User: The target is a group 2 family glycosyl transferase from Pseudomonadota, possibly a single domain of it: MHAAGDFIAFIDSDDYWEPEKLERQLQFMGEKIDFSFTAYAIMDERGNLTGKLVDANRSGSFGYDDMLCKAATLGCSTVMLRRSAFADLSMPLIRTGQDYALWLKLLKTGKRAHLIGEPLTRYRITPNSISRNKVKKAKRQWQIYREIEGLALPKAAYCFAFYAWRAVFRR

My starting design is a 71-residue minibinder: MEEKFRNLVDIDGKDLTISEFINEVVKVVAKRKKKKRFRIFFIFGSDGSEAPEFVIVAVGDDDDEFYEFLR

Where do they meet?

Reply: The binder's first strand pairs with the target backbone: binder F38, I40 and F42 hydrogen-bond to target S13, I11 and A9 respectively, and binder F44 to target D6 and F7. The binder's second helix covers target Y16, W17, P19 and L22, while its third helix lies near target R95 and T96. All structures and binding outcomes here are computational estimates, and none has been measured.

User: How would you characterise the impact of E20L+N23Y on the bound state?

Reply: It is predicted to be destabilised. Both changes sit in the binder's second helix. L20 gives up the glutamate's contact with target P19, and Y23 still touches target Y16 but loses the asparagine's packing and hydrogen bond with target W17. The pose shifts, and binder T17 also releases P19. The lost hydrogen bonds may matter, though neither change is isolated. The starting design remains the parent sequence.

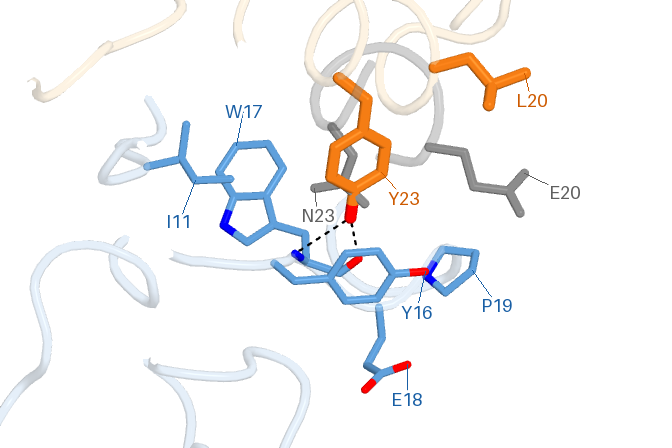
E20L+N23Y is shown near target Y16, W17 and P19, with old side chains gray, new ones orange and target residues blue. The close-ups each come from a single predicted structure, whose polar contacts are dashed; only those that persist from model to model count as bonds in the text.

User: Is the F41E variant a stronger binder?

Reply: Yes, it is predicted to be stronger. In the first strand, glutamate lies against target I8 and F10 just as phenylalanine does, so the contacts do not explain the gain. F41E enters the parent sequence.

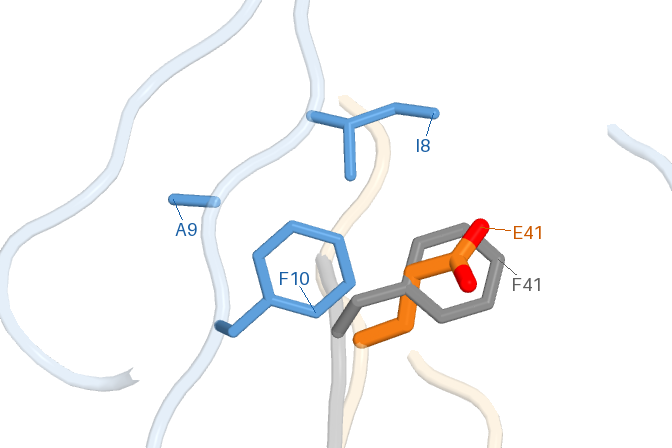
F41E is shown beside target I8, A9 and F10.

User: Rank F69R against the parent sequence: which binds more strongly?

Reply: Neither; the predictions look equivalent. This third-helix position trades a hydrophobic contact with target L93 for a hydrogen bond to the backbone of target I94, perhaps an even exchange. The change is not kept.

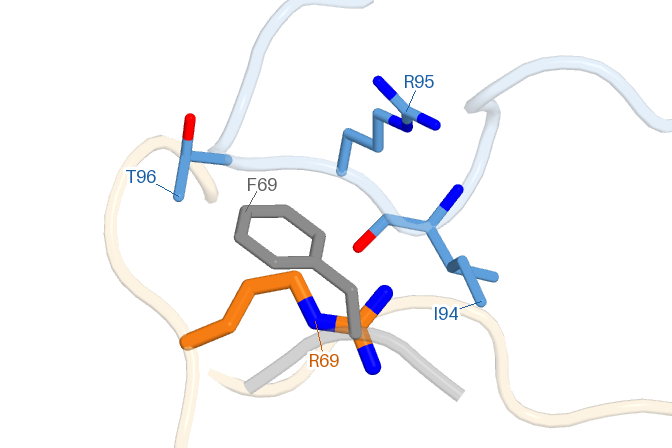
F69R is shown near target I94, R95 and T96, with the old binder overlaid on the new pose.

User: What does F38W+E65A do to the bound state?

Reply: The modelled complex is greatly destabilised, so the pair is dropped. In the first strand, W38 keeps the backbone's hydrogen bonds to target S13 but no longer nestles against it. In the third helix, A65 leaves target T96 and only grazes R95, and binder F66 loses its backbone bond to that arginine. Tryptophan may be too bulky, but either change could contribute.

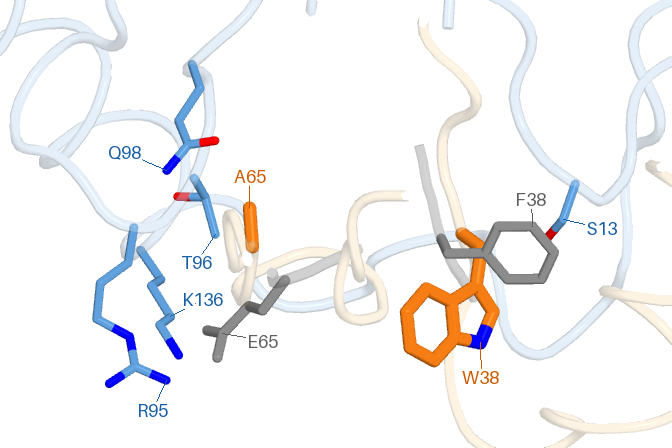
F38W+E65A is shown with target S13, R95 and T96.

User: Is R39F+F44L a stronger binder?

Reply: No, it is expected to bind about as well, and is not kept. F39 replaces the arginine's salt bridges to target D12 and D99 with hydrophobic contacts to I8 and F10. Further along the strand, L44 stays by target D6 and F7 but loses I8, A9 and M80. The pairing slides, joining binder K36 to target S13 and binder F38 to target I11, which may compensate.

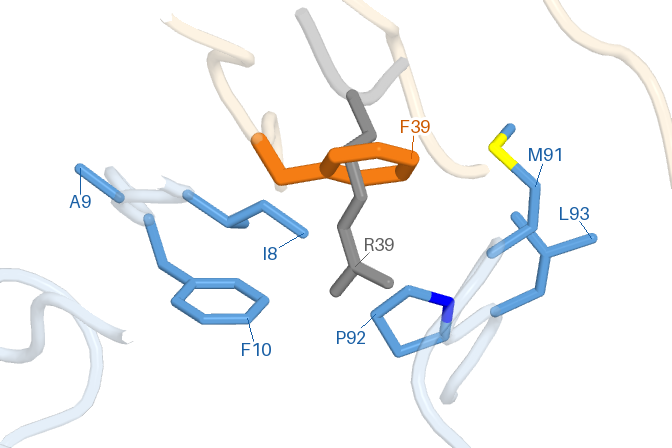
R39F is shown near target I8, F10 and M91, with the old binder overlaid on the new pose.

User: Which binds more strongly, F42N+E53L or the parent sequence?

Reply: They look equivalent in the predictions, so the parent sequence stands. Binder F42 pairs with target A9 and rests against I11 and W17; the small, polar N42 instead bonds through its backbone to target D6. Binder K36 again pairs with target S13, suggesting that a shifted strand absorbs the loss. Position 53, in the binder's second strand, has no lasting target contact either way.

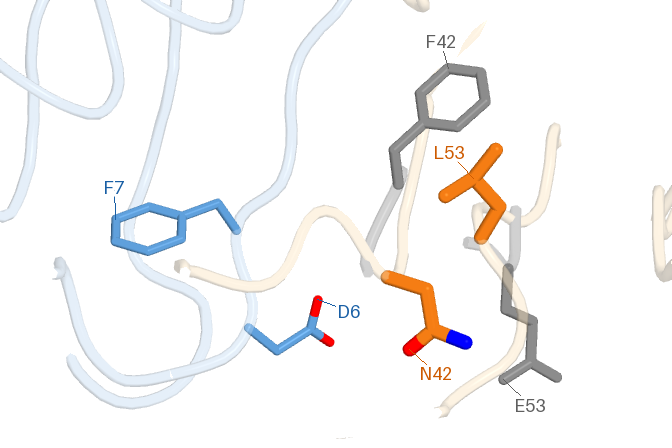
F42N+E53L is shown with target D6 and F7, with the old binder superimposed on the new pose.

User: How does D47A affect the bound state?

Reply: Its predicted stability is essentially unaltered. Neither residue at this loop position steadily touches the target, which may be why the charge is dispensable. The pose shifts, with binder I43 reaching target I8 and binder F66 losing its bond to target R95. The change is left behind.

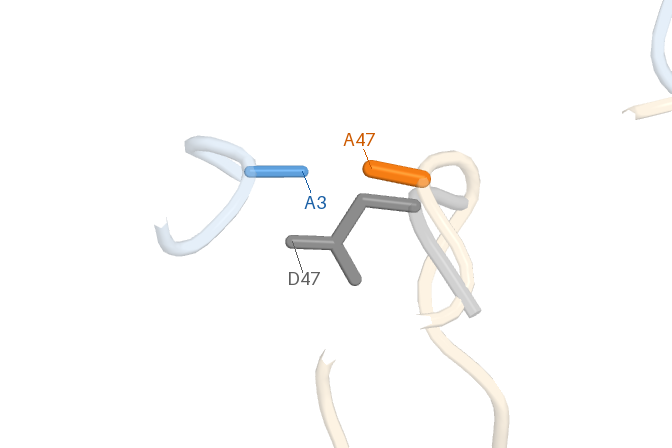
D47A is shown near target A3.

User: Is the I40D variant a stronger binder?

Reply: No, it is predicted to be weaker, and is discarded. Binder I40 pairs with the backbone of target I11, whereas D40 has no stable contact and the binder takes a different pose. Aspartate is a poor strand former and costly to bury, so it plausibly disrupts the pairing.

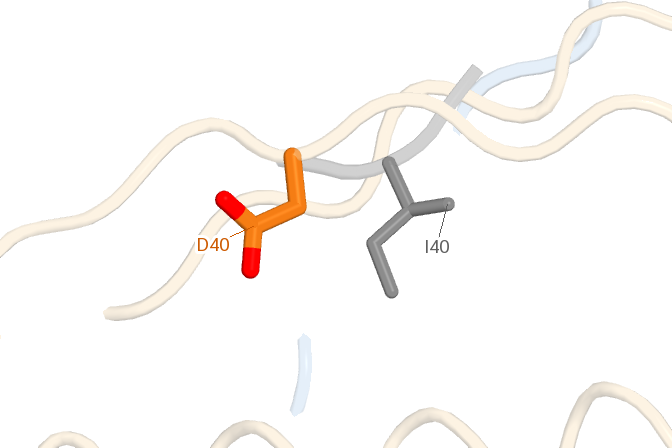
I40D is shown with the old binder overlaid on the new pose and no target residue close enough to draw.

User: How does F38V+E50F rank against the parent sequence?

Reply: Their computed binding is about equal, and neither change is kept. V38 loses the ring's contact with target S13 but preserves the hydrogen bonds, and valine generally suits strands. In a binder loop, E50 only brushes target A4, and F50 finds no regular partner.

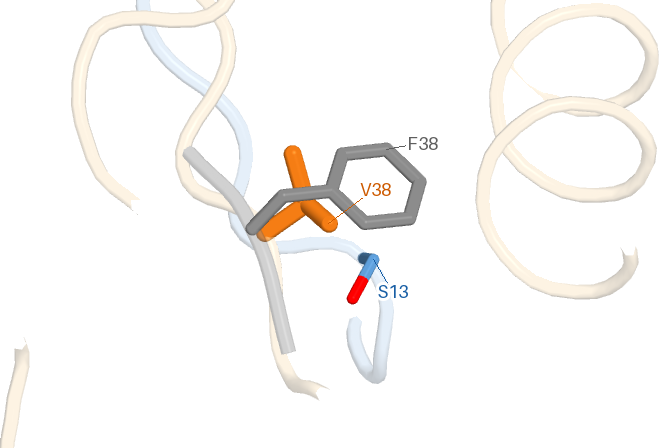
F38V is shown beside target S13.

User: What is the impact of F38Y+D64N on the bound state?

Reply: It is predicted to be strongly destabilised, so the parent sequence stays. Y38 keeps the hydrogen bonds to target S13 without the packing, and N64 loses faint third-helix contacts with target R95, T96 and N133. Binder F66 loses its bond to target R95, and binder F69 leaves target L93. Since valine also loses the S13 packing, extra bulk at binder position 38 is a likelier explanation, although neither larger ring appears on its own.

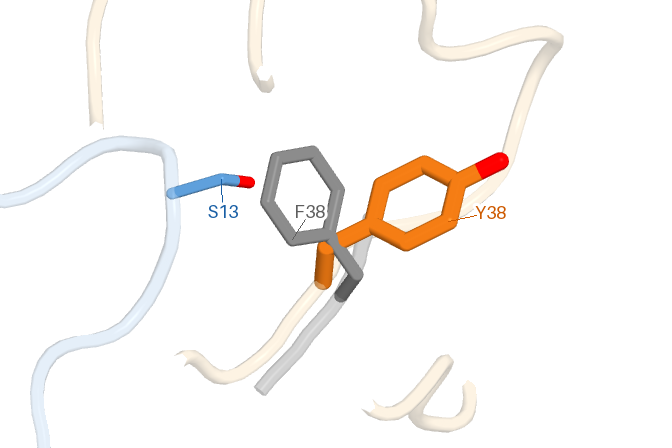
F38Y is shown beside target S13.

User: Does E41Q+E65A make a stronger binder?

Reply: No, it is modelled to bind about as well, and is not adopted. Q41 touches target I8 and F10 as glutamate does, hinting that the charge is inessential. A65 only skims target R95 and T96, while the shifted pose gives binder R71 a salt bridge to target D14. E65A therefore need not be damaging, though compensation is possible.

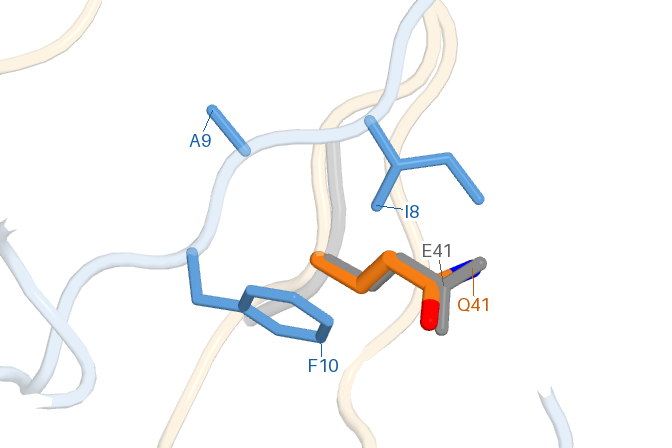
E41Q is shown beside target I8, A9 and F10.

User: Rank F66W against the parent sequence.

Reply: Neither is predicted to bind more strongly. The larger ring in the third helix adds contacts with target D12, R95 and Q98, and the backbone bond to R95 survives. The added contact brings no evident benefit, so F66 stays.

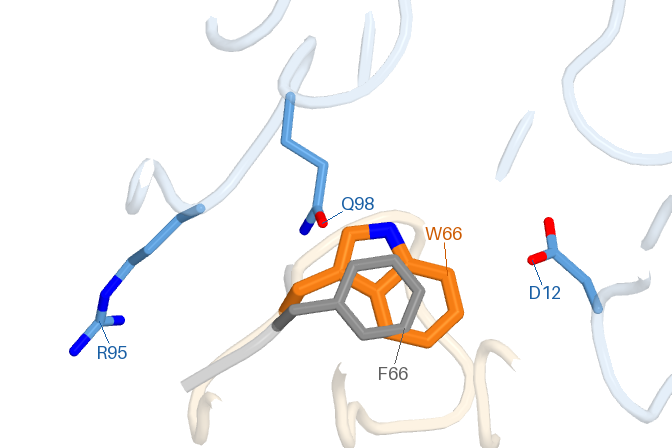
F66W is shown with target D12, R95 and Q98.

User: How would you characterise the impact of F42L?

Reply: The bound state is predicted to be stabilised. Leucine preserves the strand's pairing with target A9 and its contact with W17, while exchanging target I11 for L22. As the pose adjusts, binder R39 reaches target F10 and binder I43 reaches target I8. A smaller, still hydrophobic side chain may settle better into this patch. F42L joins F41E in the parent sequence.

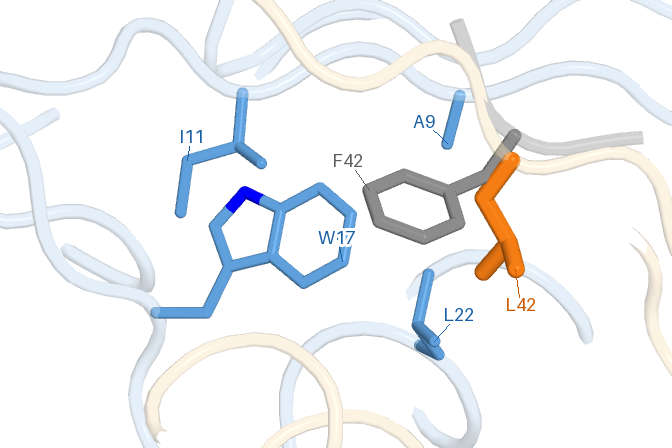
F42L is shown among target A9, I11, W17 and L22.

User: Is S19M+E65A a stronger binder?

Reply: No, its predicted binding is far weaker, and it is dropped. Binder S19, in the second helix, fits against target W17, P19 and L22 and hydrogen-bonds to the L22 backbone. Methionine loses that bond and the P19 contact, and binder T17 loses its own bond to P19. Binder position 65 has no steady contact before or after, so crowding by methionine is the likelier cause, though unproven.

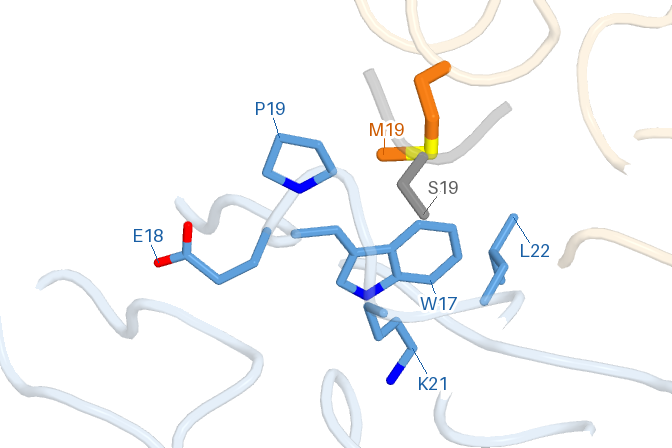
S19M is shown near target W17, P19 and L22.

User: Which binds more strongly, F66L or the parent sequence?

Reply: The predictions put them level. In the current parent sequence, F66 makes no persistent target contact, and leucine makes none either, despite a shift in pose. The change is not retained.

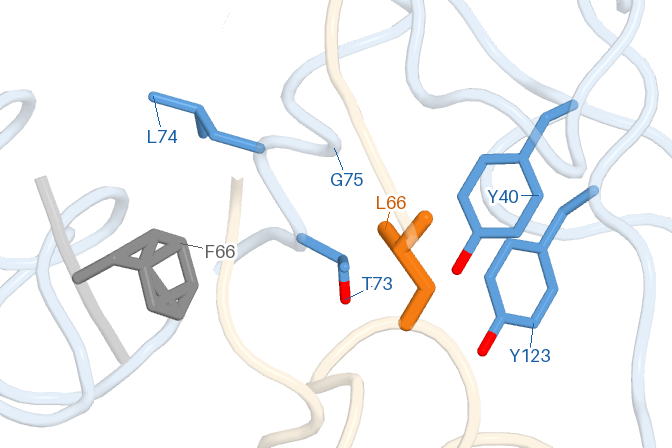
F66L is shown near target Y40, T73 and Y123, with the old binder overlaid on the new pose.

User: What does E68R do to the bound state?

Reply: Its computed stability is about the same, so E68 stays. Where glutamate has no regular partner, arginine reaches from the third helix to form salt bridges with target D12 and D15 and touch Y123. The cost of taking these charges out of water may offset their attraction.

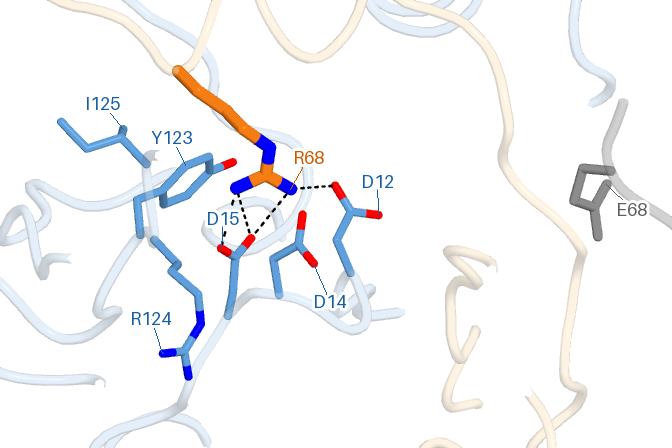
E68R is shown near target D12, D15 and Y123, with the old binder superimposed on the new pose.

User: Is the S19Y variant a stronger binder?

Reply: No, it is expected to be weaker, and is set aside. Tyrosine leaves the serine's place by target W17, P19 and L22 and lies against E23 and L26 instead. The pose shifts, breaking binder T17's bond to target P19 and parting binder I18 from target L22. As with methionine, the side chain seems too large.

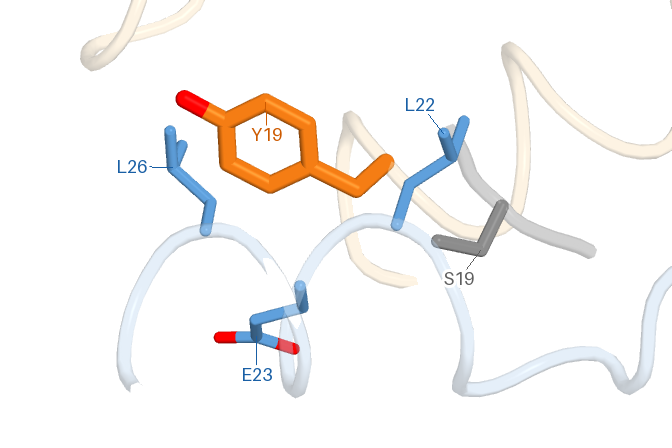
S19Y is shown near target L22, E23 and L26, with the old binder overlaid on the new pose.

User: Rank S19A+G48L against the parent sequence.

Reply: The variant appears stronger in the predictions, and both changes are kept. Alanine loses the serine's hydrogen bond but still fits against target W17, P19 and L22. In the loop after the first strand, L48 reaches target L22, E23 and L26, where glycine has no steady contact. Binder F44 also gains target I8 and A9. Broader hydrophobic coverage may explain the gain, but neither change can be credited alone.

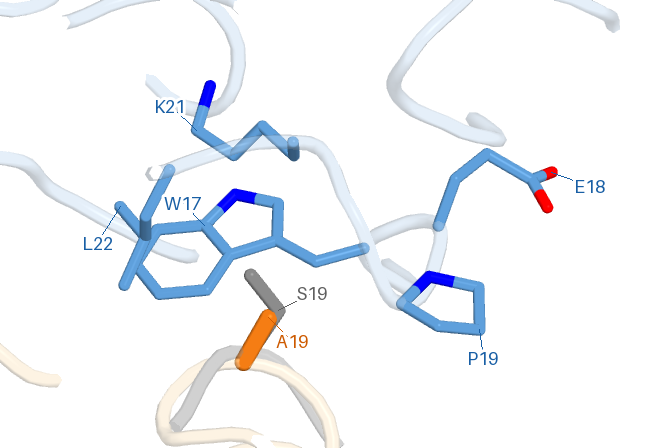
S19A is shown near target W17, P19 and L22.

User: Which design is best overall?

Reply: The one carrying S19A+F41E+F42L+G48L, which is predicted to bind far better than the start and has a confidently modelled interface.

Its sequence is: MEEKFRNLVDIDGKDLTIAEFINEVVKVVAKRKKKKRFRIELIFGSDLSEAPEFVIVAVGDDDDEFYEFLR

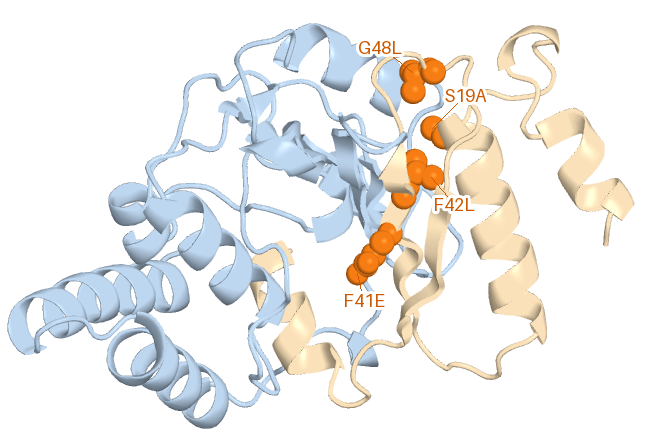
The whole final complex is shown with the target pale blue, the binder pale orange and the side chains of S19A+F41E+F42L+G48L as orange spheres.

User: What does this target want from a binder?

Reply: The predictions favour a strand that pairs with the target between D6 and S13, through binder positions 38, 40, 42 and 44. Along it, they support phenylalanine or valine at 38, isoleucine over aspartate at 40, glutamate or perhaps glutamine at 41, and leucine at 42. Binder R39 supplies salt bridges to target D12 and D99, and binder F44 broad hydrophobic contact, though a shifted pose tolerates replacing both.

Around target W17, P19 and L22, they favour a small residue at binder position 19, hydrogen bonds from binder T17 and N23, and, alongside A19, leucine at 48. They argue against bulk at 19 and, less certainly because the changes are paired, against larger rings at 38 or replacing E20 and N23 with hydrophobic residues. The third helix touches the target, but adding contacts there brings no predicted gain.